# Fitting a nanobody to antibiotic biosynthesis monooxygenase

This site on antibiotic biosynthesis monooxygenase mixes greasy side chains, charges and backbone polar groups across helices and strands. A binder must cover the nonpolar surface without crowding it or stranding a polar group. All structures and binding effects here come from prediction, not from experiment.

Target: MVIIYAEIDVDPAGQHETLANSVAFANESLGERGCIGYLFTLDSQKPGLMYVLERWENDEDLEAHMHTARSADFAKWMTGVARKVRVNRYTVSDDKSDSFRQASTELMGDSVET

Starting nanobody, 122 residues: QVQLVESGGGLVQPGGSLRLSCAASGFTISDYVIGWYRQAPGKQRELVARFVDGFPPKYADSVKGRFTISGDNAKNTVYLQMNSLKPEDTAVYYCNARSFLGFLYGGGDDYWGQGTQVTVSS

The two are predicted to dock like this:
């Protein structure tokens, strides 16, 4: 699994329009092969700060996404509106989500009457 | 082959003006993030101005109101107009090109020119 984490600084005056356009791009991307998740959000306290979290099955599917014409157009637009961008790309060898969920179930009990 | 060639550097008095040019070949400037950077002796290279075709330019605080970045798509060239020059503007000025993908996601190819010297002194 590949995770993209980004922090994007934009003009606060336009931050809600920037978010809306970015969410539209993310929602269309969720239908692509290997896209597990795609999230844009605004920081609740720091005006103009946006966060991005992408989750992809593998590097190949992420690379295919990045090279679509739609992604090229979005990348140009985002680069034009962003004042700063910080991006981290992580390769995850293991997903512990089932282990976390299982541990929580064991602490609370799995049975709720039925 | 991607190439960037800077020109227009020189010696100028405080309060003077210079116009730097960054001629691009092997790509179209409208498809890249174009930046002017500068490096003074003993200092780190710093962003001066950024150009994305069709969008308002971005500037370092130290040059706002004095420097103007612009593009000429017909000549495939990005310019840096430097007005009201100060001794602290003395540096080697570099042109940089980066794909939009490389700018957003990191990695990708980073292309640099050879630099042009700007010296502001009496």
């Amino acid at each position: 699994m590949v995770i993209i984490y980004a922090e994007i600084d934009v003009d606060p005056a336009g931050q809600h329009e920037t978010l809306a356009n970015s969410v539209a791009f993310a929602n269309e991307s969720l239908g692509e092969r290997g896209c597990i998740g795609y999230l844009f959000t605004l920081d609740s306290q720091k005006p103009g700060l946006m966060y991005v979290l992408e989750r992809w099955e593998n590097d190949e599917d992420l690379e295919a996404h990045m090279h679509t014409a739609r992604s090229a157009d979005f990348a140009k637009w985002m680069t034009g509106v962003a004042r700063k961008v910080r991006v981290n790309r992580y390769t995850v060898s293991d997903d512990k989500s089932d282990s976390f969920r299982q541990a929580s179930t064991e602490l609370m009990g799995d049975s709720v009457e039925t | 082959q991607v190439q960037l060639v800077e020109s227009g550097g020189g010696l100028v008095q405080p309060g003077g003006s210079l116009r730097l040019s960054c001629a691009a070949s092997g790509f179209t400037i409208s498809d890249y993030v174009i930046g002017w950077y500068r490096q003074a002796p003993g200092k780190q290279r710093e962003l001066v101005a950024r150009f994305v075709d069709g969008f308002p330019p971005k500037y370092a605080d130290s040059v706002k109101g004095r420097f103007t970045i612009s593009g000429d798509n017909a000549k495939n060239t990005v310019y840096l107009q430097m007005n009201s020059l100060k001794p602290e503007d003395t540096a080697v000025y570099y042109c940089n090109a980066r794909s939009f993908l490389g700018f957003l996601y990191g990695g990708g190819d980073d292309y640099w020119g050879q630099g042009t010297q700007v010296t502001v002194s009496s």

Numbering runs sequentially along each chain rather than by an antibody scheme. Mutated positions always belong to the binder, and the residues they touch to the target. Each design is built on and compared with the current lead, initially the starting nanobody.

## Design 1

Q: K58 in CDR2 hydrogen-bonds to the target's G80 backbone and touches R83. In CDR3, R98 has no steady contact and F100 covers A75, K76 and T79. What does K58R/R98E/F100L do?

A: Predicted affinity is lower. R58 lies against A82 and R83 without the G80 bond, E98 stays unengaged, and L100 trades T79 for A72. Repulsion from R83 may contribute, but no mutation is isolated.

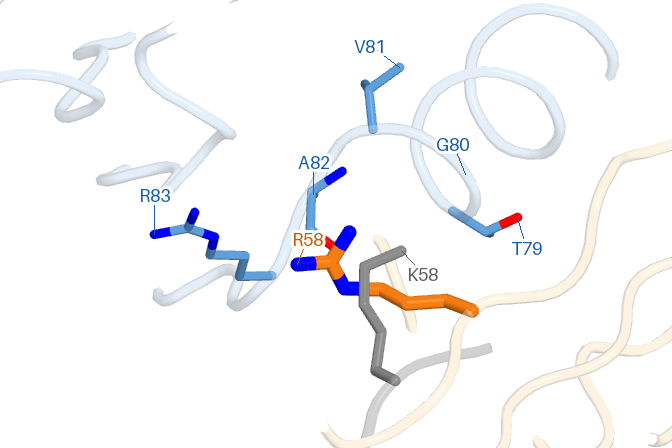
K58R beside target G80, A82 and R83, with the old side chain gray, the new one orange and target residues blue. Only one of the repeated predictions is pictured each time, with dashes for its possible hydrogen bonds; the discussion ignores those that don't recur across predictions.

## Design 2

Q: F100 rests on the target's helical A75, K76 and T79. How does F100Q fare?

A: It brings a large predicted loss, and the model cannot place the binder reliably. A polar amide probably makes a poor cover for this largely nonpolar patch.

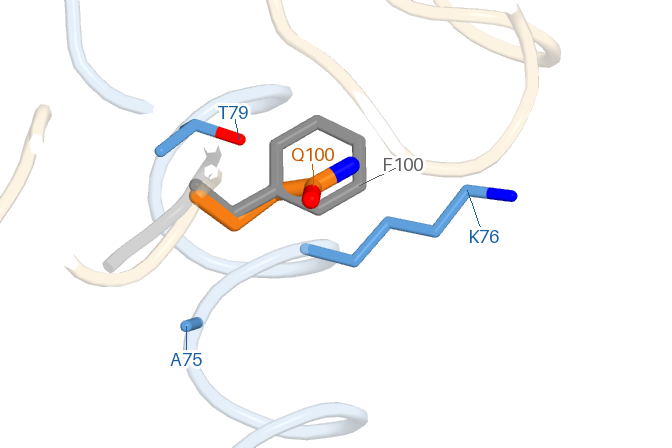
F100Q with target A75, K76 and T79.

## Design 3

Q: In CDR2, F55 touches target W77, G80 and V81, while P57 has no lasting contact. What follows from F55I/P57M?

A: Predicted binding is much weaker, with no trustworthy pose. Losing both an aromatic ring and proline's rigidity might unsettle the loop.

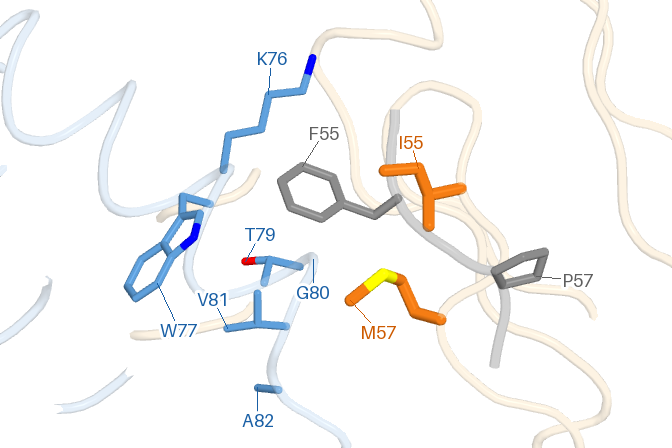
F55I/P57M laid onto the earlier design's pose, near target W77, G80 and V81.

## Design 4

Q: F55 meets target W77, G80 and V81, and K58 bonds to the G80 backbone beside R83. What about F55I/K58R?

A: The predicted effect is positive, making this the current lead. I55 moves to K76, and R58 keeps the G80 bond despite the like charge of R83. Binder R50 and D53 gain backbone hydrogen bonds with T79 and K76, while binder S30 loses one. CDR2 may sit better on the helix, though neither mutation can claim the credit alone.

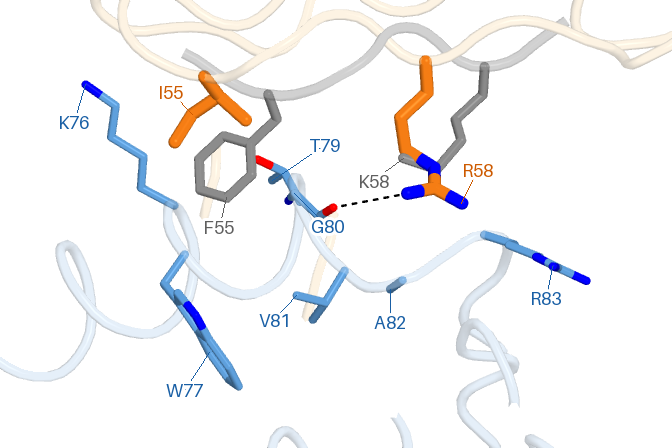
K58R and F55I with target K76, W77, G80 and R83.

## Design 5

Q: P57 still has no steady partner on the target. What does P57M do by itself?

A: The design scores far below the current lead and has no dependable pose. Proline may be supporting the loop's shape in this background, although no contacts confirm that.

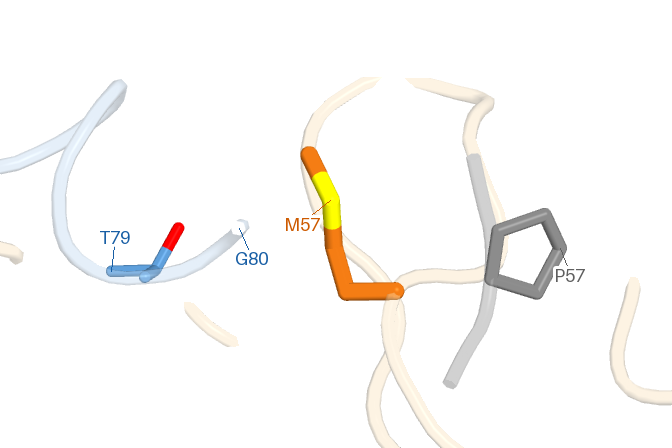
P57M near target T79 and G80.

## Design 6

Q: F100 now touches target A75 and K76. What happens with F100W?

A: Predicted affinity is much lower. W100 touches the same two residues, and binder F103 loses M78. The larger ring finds no new partner and may disturb the neighboring CDR3 packing.

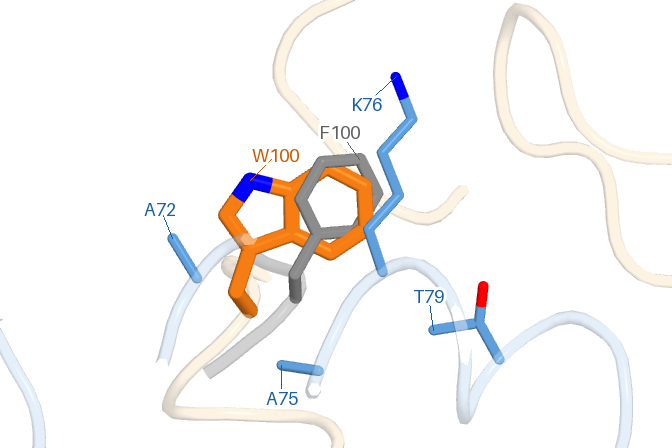
F100W with target A72, A75, K76 and T79.

## Design 7

Q: P57 and CDR3's D109 make no steady contacts, and F100 lies on target A75 and K76. How does P57M/F100L/D109P compare?

A: This is a predicted gain, and all three mutations pass into the current lead. M57 reaches K76 and G80, L100 adds A72, and binder D53 forms a salt bridge with K76. P109 stays off the target. Since P57M alone gives a predicted loss, methionine apparently depends on one or both accompanying mutations.

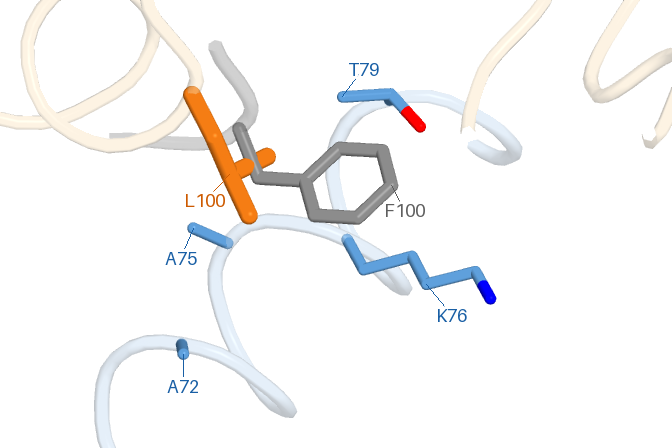
F100L with target A72, A75, K76 and T79.

## Design 8

Q: L100 spans target A72, A75 and K76. What does the reversion L100F do?

A: Predicted binding is far weaker, and the pose becomes uncertain. Leucine therefore matters in this background. Every design so far that pairs M57 with F100 fares badly, suggesting that these positions, both near K76, are coupled.

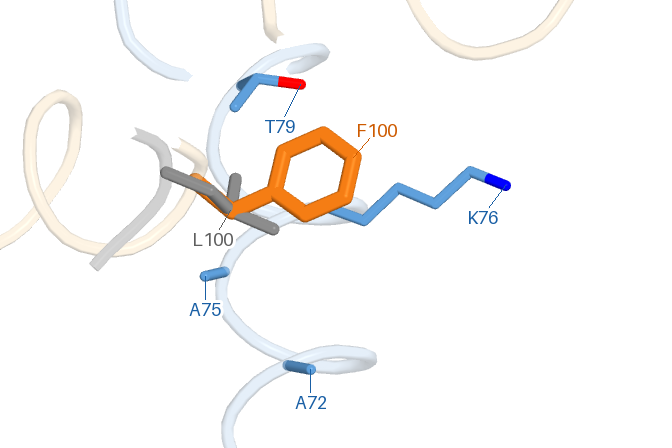
L100F with target A72, A75, K76 and T79.

## Design 9

Q: M57 touches target K76 and G80. R58 pairs with D11 and bonds to the G80 and V81 backbone. Y105 in CDR3 bonds to H65 and touches M66. What results from M57P/R58T/Y105F?

A: A large predicted loss results. P57 disengages, T58 only grazes T79, and F105 rests on H65, M66 and S71 with no hydroxyl to bond. Binder D53 also loses its salt bridge. Shedding so many polar links together probably explains the drop.

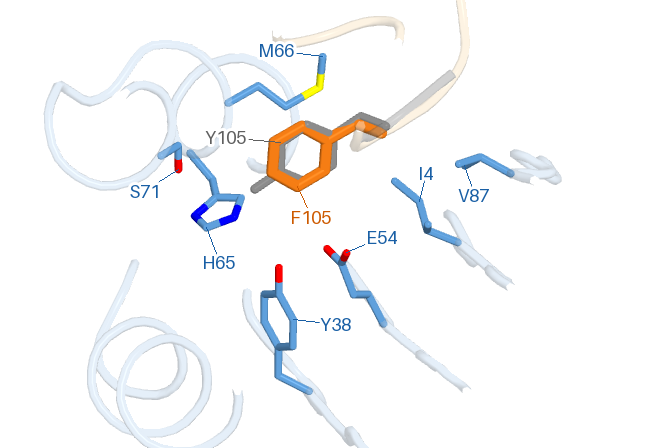
Y105F with target Y38, H65, M66 and S71.

## Design 10

Q: I55 brushes target K76, L100 covers A72, A75 and K76, and Y105 engages H65 and M66. How does I55L/L100P/Y105F fare?

A: It scores far below the current lead, without a credible pose. Proline could distort CDR3 and phenylalanine forfeits a hydrogen bond, but the three effects cannot be separated.

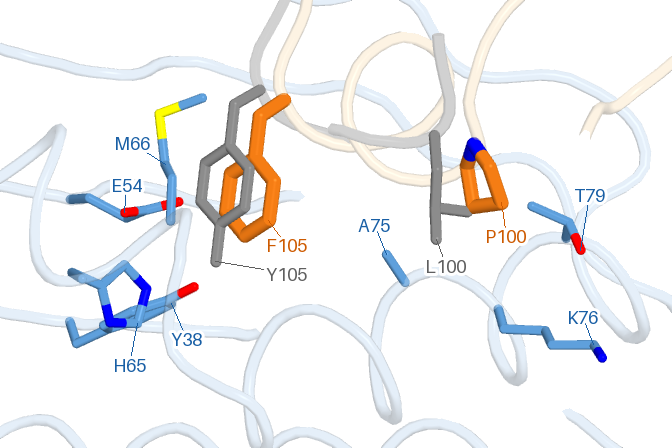
Y105F and L100P with target H65, M66, A75 and K76.

## Design 11

Q: L101 in CDR3 sits against target M66 and H67. What does L101P do?

A: Predicted affinity is higher, and P101 joins the current lead. Proline itself hardly touches M66 and H67, but binder L104 gains M78, Y105 gains a hydrogen bond to Y38, and D53 packs against K76. A stiffer backbone may position the neighboring side chains better.

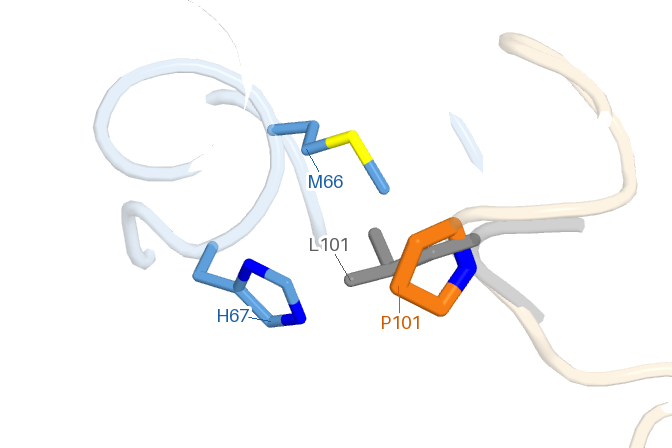
L101P beside target M66 and H67.

## Design 12

Q: R58 engages target D11, G80 and R83. In CDR3, F103 covers M78, T79 and V85, and G106 skims V87 and R89. What about R58Y/F103A/G106S?

A: The predicted effect is strongly negative, and no reliable pose emerges. Removing a salt bridge and a large hydrophobic contact could each be costly, while serine's share is unknown.

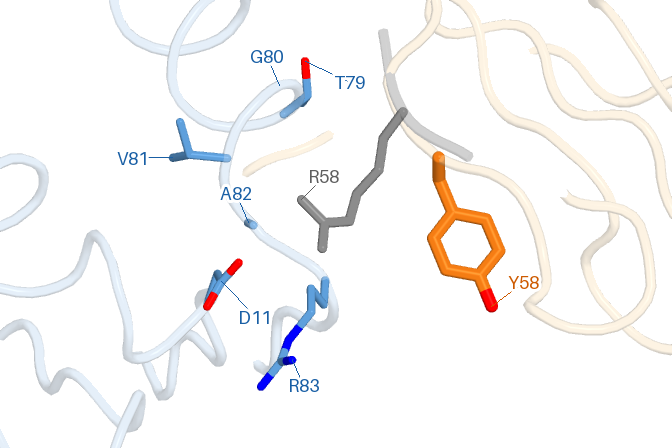
R58Y with target D11, G80 and R83.

## Design 13

Q: M57 lies along target K76, T79 and G80, and L100 along A72, A75 and K76. What does M57L/L100V change?

A: Predicted binding is much weaker. L57 keeps T79 and G80 but misses K76, and V100 makes only glancing contact with its three partners. Both replacements remain hydrophobic, so shorter reach is a plausible cause.

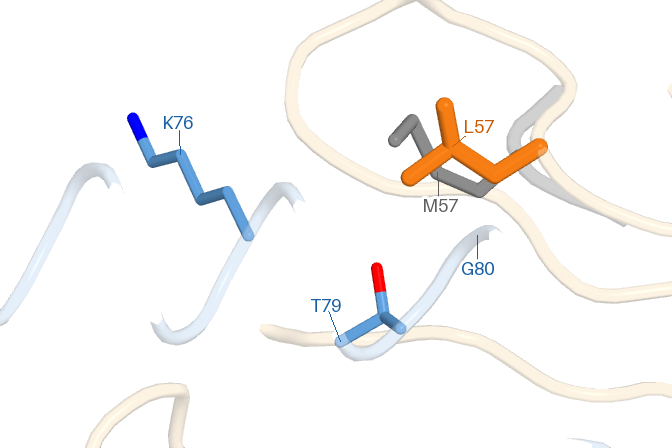
M57L with target K76, T79 and G80.

## Design 14

Q: I55 only grazes target K76, whereas M57 touches K76, T79 and G80. What happens when I55F/M57P restores the starting residues?

A: Predicted affinity is far lower. F55 meets K76 and W77, but P57 has no steady contact and binder D53 loses its salt bridge to K76. The ring's added contact apparently cannot offset these losses.

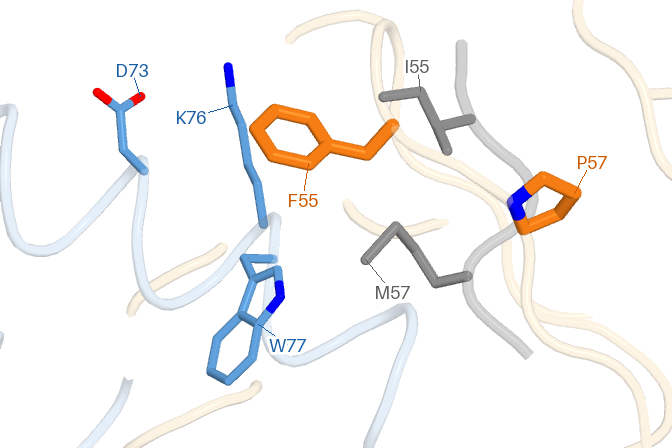
I55F/M57P near target D73, K76 and W77, with the old binder laid onto the new pose.

## Design 15

Q: R58 forms a salt bridge with target D11 and bonds to the G80 backbone, yet lies near the positive R83. What is the effect of R58S?

A: The predicted loss is large. S58 merely touches G80, with neither polar link. Arginine's reach and charge seem to be worth more than any repulsion from R83 costs.

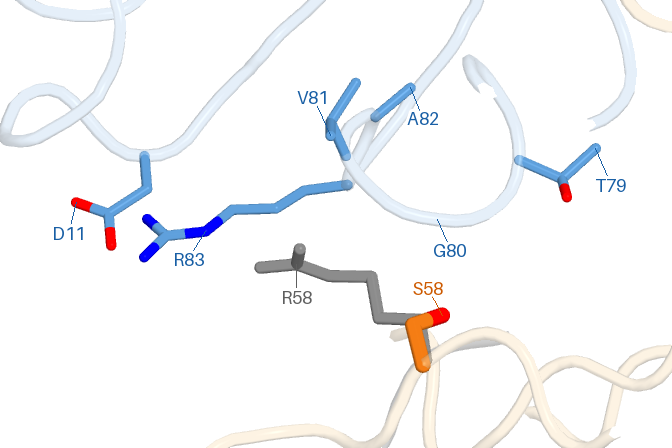
R58S with target D11, G80 and R83.

## Design 16

Q: V33 in CDR1 touches target T79, and L104 in CDR3 meets F74, A75 and M78. How does V33A/L104F compare?

A: It scores far below the current lead. A33 hardly reaches T79, while F104 extends to target I8, F40 and V52, keeping F74 and M78. Binder D53 loses its K76 salt bridge and L100 loses A72, suggesting a shifted grip on the helix.

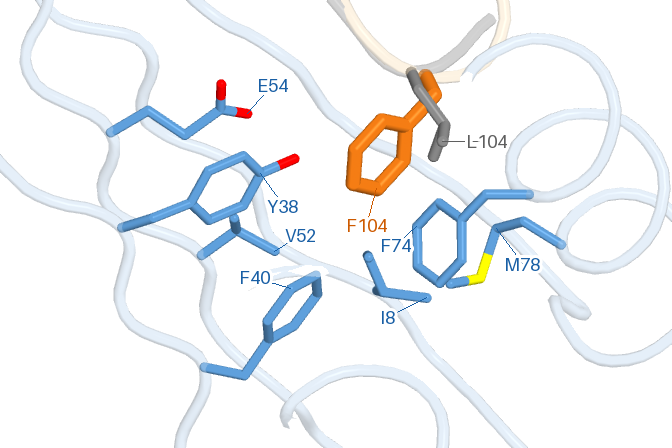
L104F with target I8, F40, V52, F74 and M78.

## Design 17

Q: L104 sits against target F74, A75 and M78. What does L104F do with binder V33 left in place?

A: Predicted binding is weaker. F104 makes the same contacts as in design 16, and binder Y105 loses its bond to Y38, perhaps displaced by the bulkier neighbor. The steeper predicted loss in design 16 suggests that V33A carries a cost of its own.

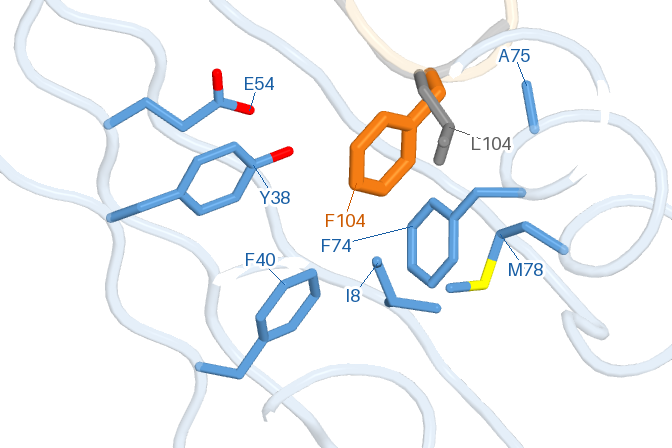
L104F with target I8, Y38, F40, F74 and M78.

## Design 18

Q: R58 links to target D11 and G80, L100 covers A72, A75 and K76, and L104 meets F74, A75 and M78. What follows from R58L/L100A/L104R?

A: The predicted effect is sharply negative, leaving the pose unresolved. Losing a salt bridge, shrinking a helix contact and putting a charge into a greasy pocket are all possible causes.

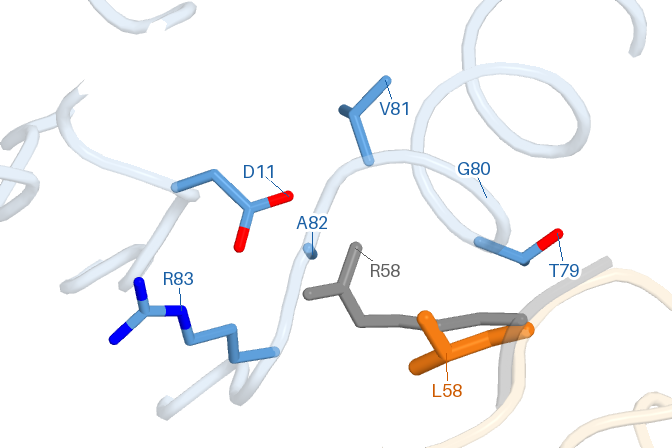
R58L laid onto the earlier design's pose, near target D11, G80 and R83.

## Design 19

Q: L100 and L104 cover the target helix between A72 and M78, while G106 brushes V87 and R89. How does L100H/L104E/G106L fare?

A: Predicted affinity is much lower, with no convincing pose. Polar groups replace two hydrophobic contacts, and leucine may not fit where glycine does, though none is tested separately.

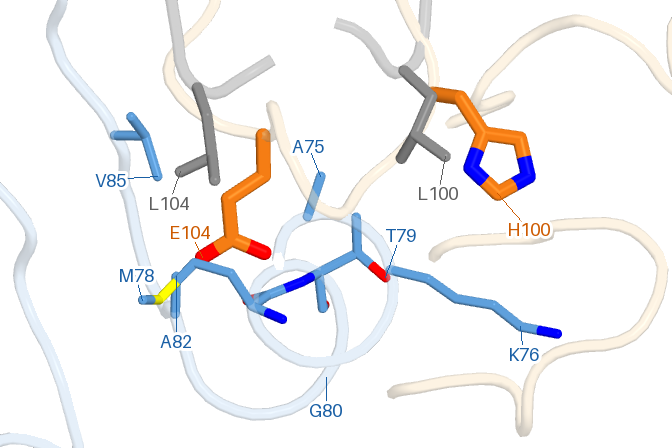
L100H and L104E laid onto the earlier design's pose, near target A75, K76 and M78.

## What this target wants from a binder

The best overall is design 11, carrying F55I/P57M/K58R/F100L/L101P/D109P. It has a confidently modelled interface and far stronger predicted binding than the starting nanobody.

Final sequence: QVQLVESGGGLVQPGGSLRLSCAASGFTISDYVIGWYRQAPGKQRELVARFVDGIPMRYADSVKGRFTISGDNAKNTVYLQMNSLKPEDTAVYYCNARSLPGFLYGGGPDYWGQGTQVTVSS

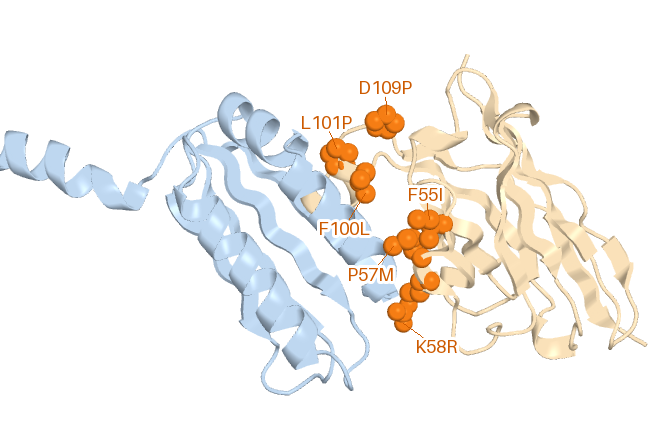
The final complex, with the target pale blue, the binder pale orange and side chains that differ from the start as orange spheres.

The predictions favor fitted hydrophobic cover over the target's helical surface from A72 to G80. Binder L100 covers A72, A75 and K76, M57 reaches K76, T79 and G80, and L104 sits against F74, A75 and M78. M57 succeeds only alongside L100 and P109. Binder V33, V52 and F103 gather around target T79, and proline at 101 appears to help by shaping CDR3.

Polar links complete the modelled interface. Binder position 58 favors a long, positive arginine that reaches target D11 and the G80 backbone. Binder D53 pairs with K76, R50 bonds to the T79 and A82 backbone, and Y105 bonds to Y38 and H65, although these three are never varied alone.

The predictions argue against glutamine or tryptophan at binder position 100, phenylalanine there alongside M57, serine at 58 and phenylalanine at 104. Charges at 104 and shorter side chains at 57 or 100 also look unfavorable, but that evidence comes only from combined mutations.